The target is ribonuclease P protein component 4 from Nitrososphaerota: MNIKKKKRQIAENRVGYLVTEVEKSLKDNHNLAEIQAKQAREFSKKFNIKSGFSQRMLFCHKCKRFIVPGFNSRIRLSKIRKSVNITCLCCGFTYRKMINKSQTYI

The starting binder is an antibody Fv: VH: QVQLVQSGAEVKKPGASVKVSCKASGYTFLDHPLHWVRQAPGQGLEWMGRISGRFGYTKYAPRLQDRVTMTRDTSTSTVYMELSSLRSEDTAVYYCARAGDGEDGLAYWGQGTTVTVSS VL: DVVMTQSPLSLPVTLGQPASISCKSSQSVEDIDGINQLNWFQQRPGQSPRRLIYEASDRASGVPDRFSGSGSGTDFTLKISRVEAEDVGVYYCMQTLEDPDTFGQGTRLEIK

The site centers on the target's strand from G92 to K97, with neighboring loops carrying K62, N72, C90 and C91. Heavy-chain CDR-H1 and CDR-H2 lie against the region around the cysteines, CDR-H3 meets the strand, and the light-chain loops reach R56, K62, F93, R96 and K97.

Numbering is sequential along each chain, and residues without a chain label belong to the target. Each mutant is made from and compared with the parent, the best design so far. All structures and binding effects here are computed, not measured.

Light-chain Q37, in CDR-L1, rests against F93. Would light-chain Q37L strengthen the binder's grip?

Prediction: No, binding stays roughly where it was. Leucine also meets F93, so the amide seems unnecessary for this contact. The parent is kept.

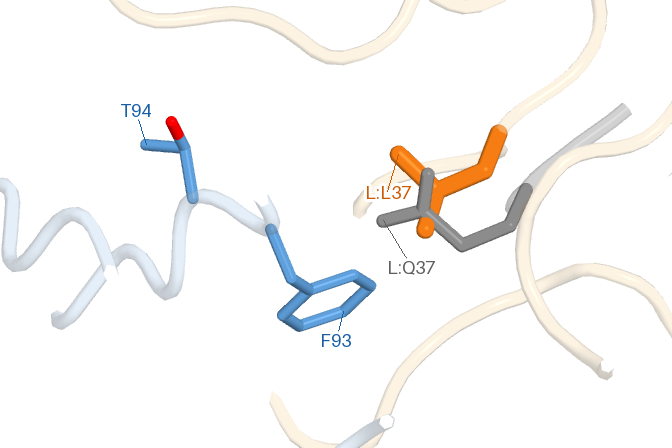
Light-chain Q37L beside F93 and T94, with the old side chain gray, the new one orange and target residues blue. Here and below, any dashes link polar atoms that lie close in one sampled model; the description keeps to bonds found in a majority of the models.

Heavy-chain D31, in CDR-H1, only grazes R74 and L89. Does heavy-chain D31K leave affinity intact?

Prediction: Yes, affinity is intact, and the parent stays. Lysine remains just as peripheral. Elsewhere, light-chain D31 gains contact with F93, while a hydrogen bond to T94 and a salt bridge to K62 disappear.

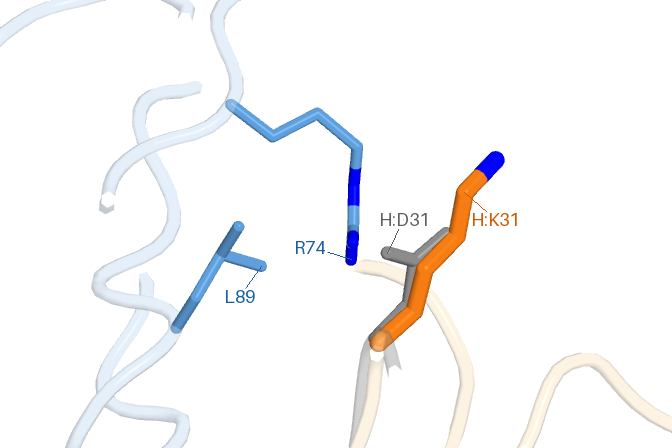
Heavy-chain D31K near R74 and L89.

Heavy-chain Y57, in CDR-H2, lies against R65 and C90. Is heavy-chain Y57M worth making?

Prediction: Not for binding, where no change is expected. Methionine covers the same residues, suggesting that a flexible nonpolar chain can replace the ring. Light-chain D33 gains a salt bridge to R56, but the parent stands.

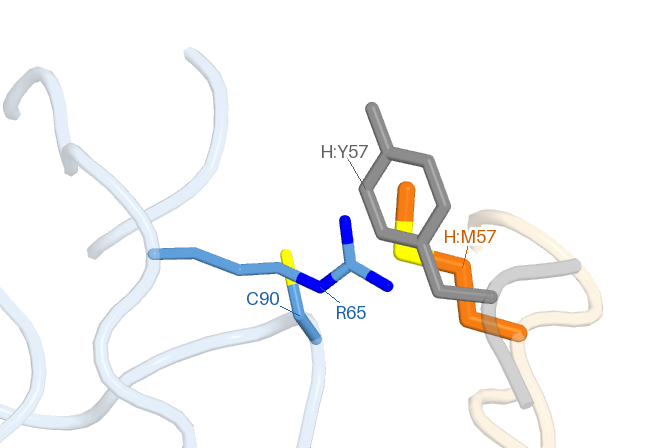
Heavy-chain Y57M beside R65 and C90.

Light-chain E98, in CDR-L3, brushes K62. Would the light-chain E98D mutant be preferred over the parent?

Prediction: No, neither binds better. The shorter aspartate has no steady target contact, but there was apparently little to lose.

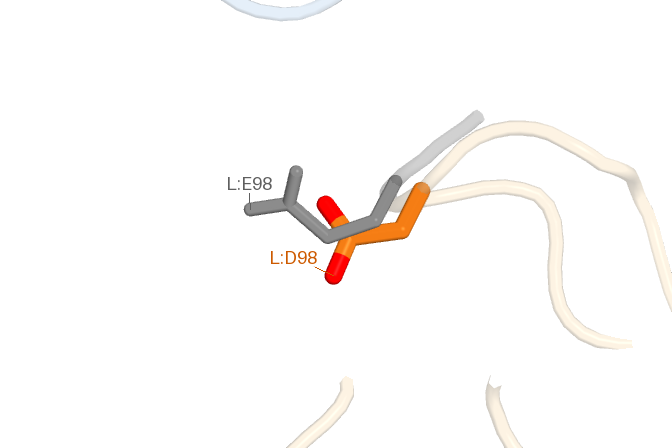
Light-chain E98D, with no target residue close enough to draw.

Heavy-chain S52, in CDR-H2, sits against C90. Would swapping in heavy-chain S52K be an upgrade?

Prediction: No, it is a large downgrade for binding. The mutant cannot be placed reliably on the target, so its contacts are unknown. A long, positive side chain may simply not fit where serine does.

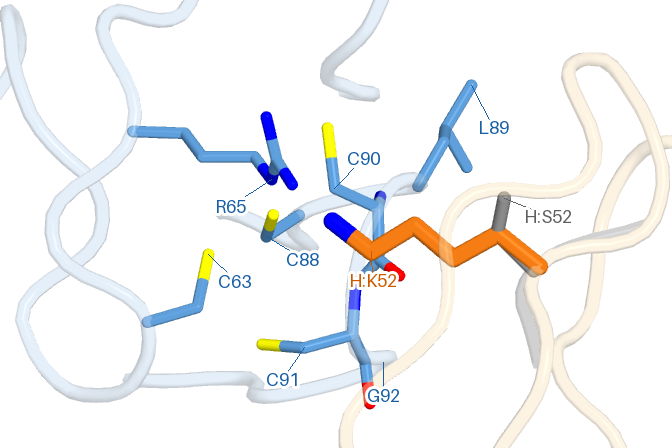
Heavy-chain S52K laid onto the parent's pose, near R65, C90 and C91.

Heavy-chain G102, in CDR-H3, hydrogen-bonds through its backbone to R96, and light-chain D101, in CDR-L3, forms a salt bridge with K62. Is heavy-chain G102R with light-chain D101N good or bad for binding?

Prediction: Neither, so the parent remains. The arginine sits near the like charge of R76, and the asparagine hydrogen-bonds to K62. Heavy-chain D104 leaves F93 and T94 for a salt bridge with K62. That bridge, with new contacts to R74 and F93 elsewhere, may offset the poorer charge match.

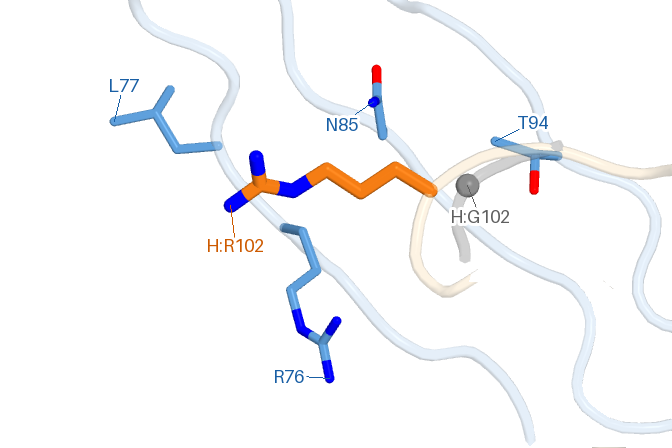
Heavy-chain G102R near R76, N85 and T94.

Heavy-chain S52 contacts C90, while heavy-chain E103, in CDR-H3, skims G92, T94 and R96. Would heavy-chain S52K and E103D together strengthen the grip?

Prediction: No, they weaken it greatly, and no reliable pose emerges. The lysine is the likely cause, since it does similar damage alone.

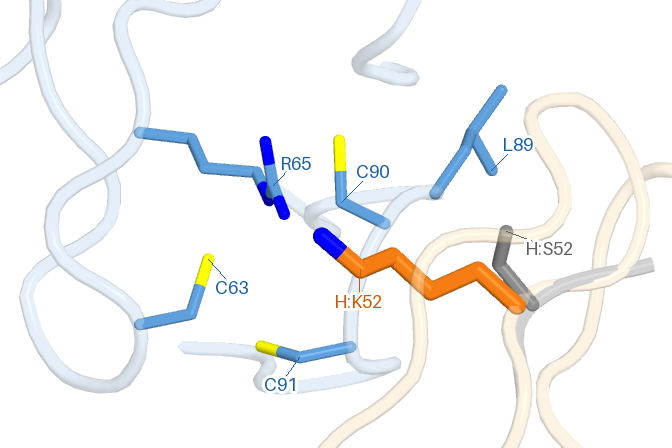
Heavy-chain S52K in the double mutant, laid onto the parent's pose near C63, R65 and C90.

Heavy-chain H32, in CDR-H1, scarcely reaches R74. Does affinity survive heavy-chain H32Q?

Prediction: Yes, it is about the same. Glutamine is equally marginal, and although heavy-chain G102 loses its hydrogen bond to R96, no clear cost follows. The parent is retained.

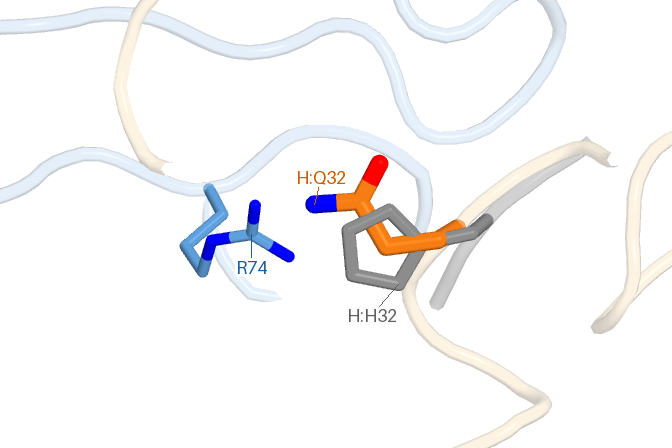
Heavy-chain H32Q near R74.

Light-chain D33, in CDR-L1, lies against R96 and K97. Is light-chain D33F worth making?

Prediction: Probably, yes. A gain in binding is expected, and this mutant becomes the parent. Phenylalanine keeps both contacts and adds F53 and Y95, while light-chain I32 also reaches Y95. Despite the nearby positive charges, this spot appears to reward a ring that can join the target's aromatic side chains.

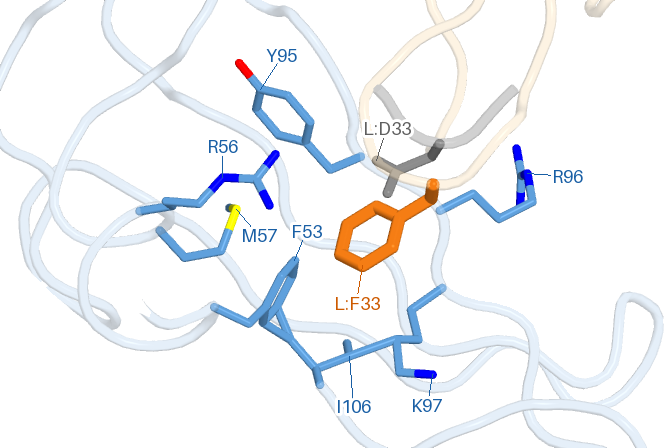
Light-chain D33F among F53, Y95, R96 and K97.

Light-chain F33 now touches F53, Y95, R96 and K97. Would light-chain F33Y be preferred for engaging the target?

Prediction: No, the parent binds better. Tyrosine loses F53, and heavy-chain F55 loses contact with C90. The added hydroxyl may be awkward to accommodate in a nonpolar patch.

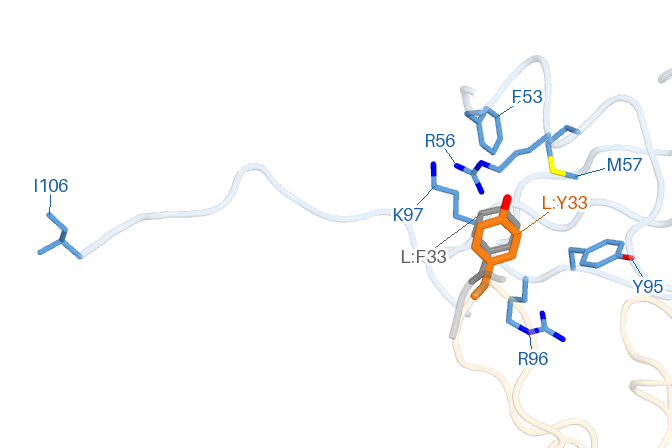
Light-chain F33Y among F53, Y95, R96 and K97.

Light-chain Q37 still rests on F93. Would light-chain Q37N be an upgrade for binding?

Prediction: No, more of a wash. Asparagine keeps the contact, as leucine did, so the position seems tolerant of modest changes in length and polarity. Glutamine stays.

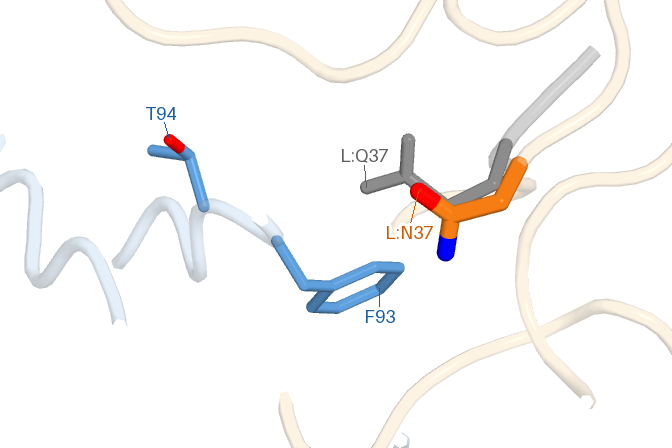
Light-chain Q37N beside F93 and T94.

Heavy-chain R54, in CDR-H2, makes glancing contact with F71 and L89. Good or bad for binding: heavy-chain R54Y?

Prediction: Neither, and the parent holds. Tyrosine only brushes L89, so its ring apparently finds little to cover. Heavy-chain R50 loses contact with C91 and heavy-chain G102 its bond to R96, without evident penalty.

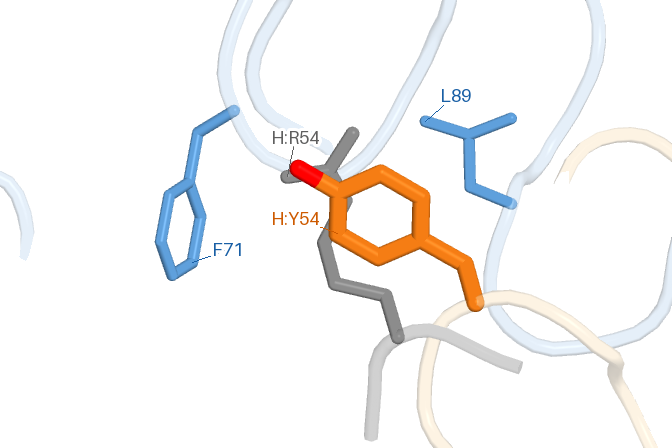
Heavy-chain R54Y near F71 and L89.

In CDR-L1, light-chain D31 grazes F93 and light-chain I32 nestles against H61 and Y95. Would light-chain D31N and I32G tighten the grip?

Prediction: No, they loosen it severely. Asparagine skims F93 and T94, glycine hardly reaches R56, and light-chain F33 loses K97. Removing the isoleucine plausibly costs packing and makes the loop floppier, though neither mutation is tested alone.

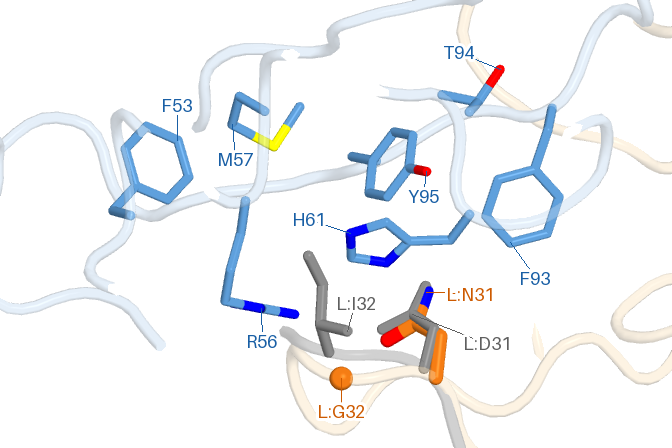
Light-chain D31N and I32G near R56, H61, F93 and Y95.

Heavy-chain G102 offers R96 a backbone hydrogen bond but has no side chain. Does heavy-chain G102D leave affinity unchanged?

Prediction: No, affinity actually increases, making this the new parent. Aspartate keeps the backbone bond, lies against R76 and forms salt bridges with R74 and R76. R74 also gains a bond to the heavy-chain D101 backbone and loses its bridge to heavy-chain D31. Charge pairing probably explains the gain, consistent with the lack of improvement in the earlier double mutant carrying arginine here.

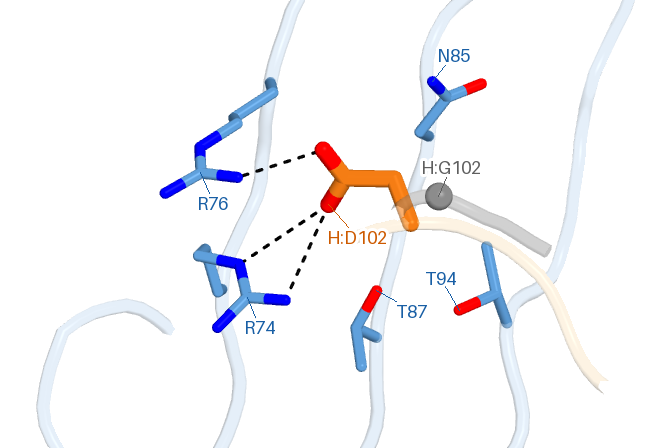
Heavy-chain G102D near R74, R76 and N85.

Heavy-chain D104, in CDR-H3, touches F93, and light-chain I32 touches H61 and Y95. Is heavy-chain D104N with light-chain I32E worthwhile?

Prediction: Not for binding; no change is expected, and neither is kept. Asparagine holds F93 and hydrogen-bonds to the T94 backbone. Glutamate pairs with R56 and both touches and hydrogen-bonds to H61, but gives up Y95. Heavy-chain D101 loses its bond to R74, and heavy-chain D102 its packing against R76. These gains and losses may cancel.

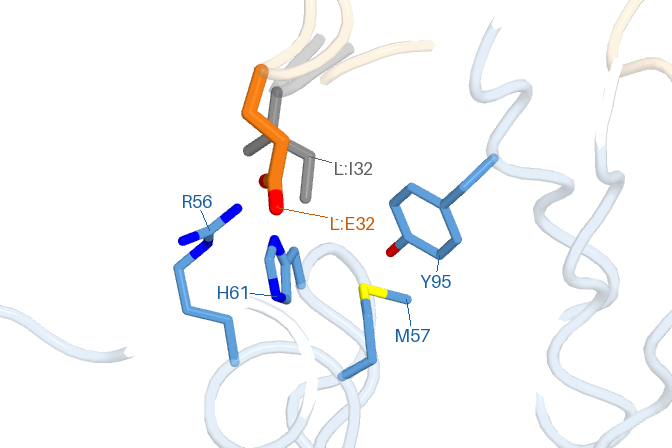
Light-chain I32E near R56, H61 and Y95.

Heavy-chain F55, in CDR-H2, covers F71, N72 and C90. Would the heavy-chain F55N mutant be preferred over the parent?

Prediction: No, the parent binds better. Asparagine retains only a faint contact with C90. Heavy-chain R54 picks up F71, N72 and L89, but apparently cannot replace the broad surface of the ring.

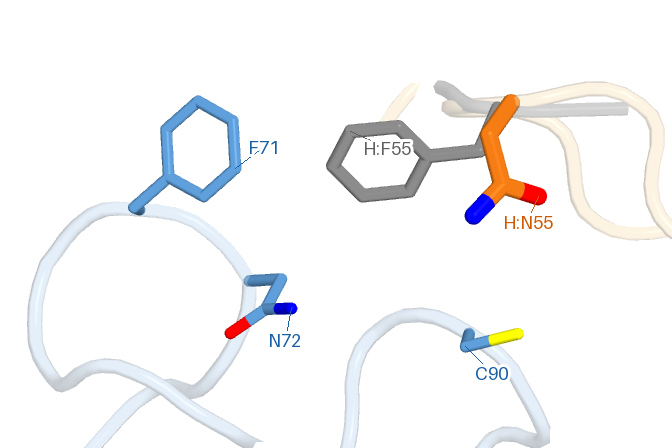
Heavy-chain F55N beside F71, N72 and C90.

Heavy-chain P33, in CDR-H1, sits on C91 and G92, and heavy-chain D104 on F93. Suppose heavy-chain P33V and D104N are swapped in. Is that an upgrade?

Prediction: Yes, it is an upgrade for binding, and both are carried forward. Valine keeps proline's contacts, while asparagine lies against F93 and T94 and hydrogen-bonds to the T94 backbone. R74 trades the backbone of heavy-chain D101 for that of heavy-chain D31, and heavy-chain D102 loses its packing against R76. A better fit along the strand may be responsible, but neither mutation is isolated, and the asparagine also appeared in a neutral pair.

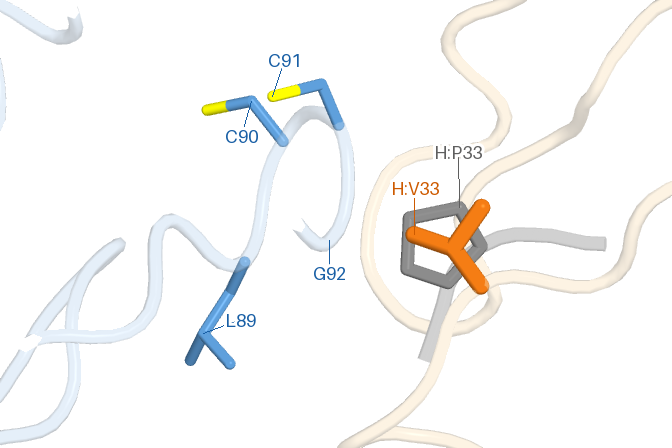
Heavy-chain P33V beside C91 and G92.

The best design combines light-chain D33F with heavy-chain P33V, G102D and D104N: VH: QVQLVQSGAEVKKPGASVKVSCKASGYTFLDHVLHWVRQAPGQGLEWMGRISGRFGYTKYAPRLQDRVTMTRDTSTSTVYMELSSLRSEDTAVYYCARAGDDENGLAYWGQGTTVTVSS VL: DVVMTQSPLSLPVTLGQPASISCKSSQSVEDIFGINQLNWFQQRPGQSPRRLIYEASDRASGVPDRFSGSGSGTDFTLKISRVEAEDVGVYYCMQTLEDPDTFGQGTRLEIK

It is predicted to bind far better than the start, with moderate confidence in the modelled interface.

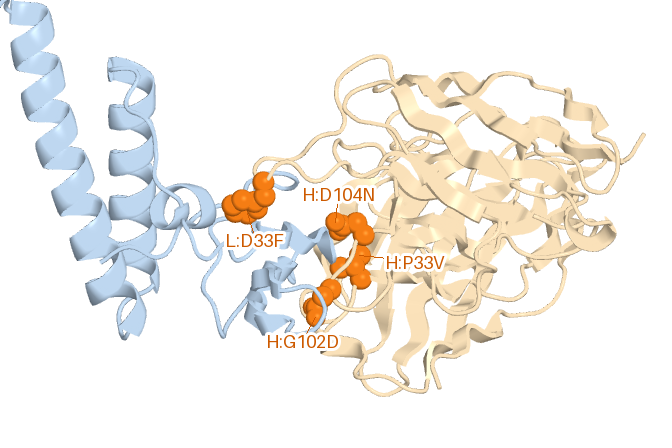
The final complex, with the target pale blue, the binder pale orange and side chains that differ from the start as orange spheres.

The predictions favor a binder that covers this target's nonpolar patches and places acids where they can pair with its basic residues. Phenylalanine suits light-chain 33, against F53, M57 and Y95, and heavy-chain 55, against N72, L89 and C90. Light-chain 32 appears to need a substantial side chain such as isoleucine. Aspartate at heavy-chain 102 pairs with R74 and R76, while light-chain E55 and D58 serve the R81 and R96 region, and light-chain D99 and D101 serve K62. Heavy-chain V33 and N104 are favored as a pair along C91 to T94, and the small heavy-chain S52 is best kept beside C90.

The substitutions tried at heavy-chain 31, 32, 54 and 57 and light-chain 37 and 98 make little predicted difference. The changes to avoid are lysine at heavy-chain 52, a small polar residue at heavy-chain 55, a hydroxyl on the ring of light-chain F33, and glycine at light-chain 32 together with asparagine at light-chain 31.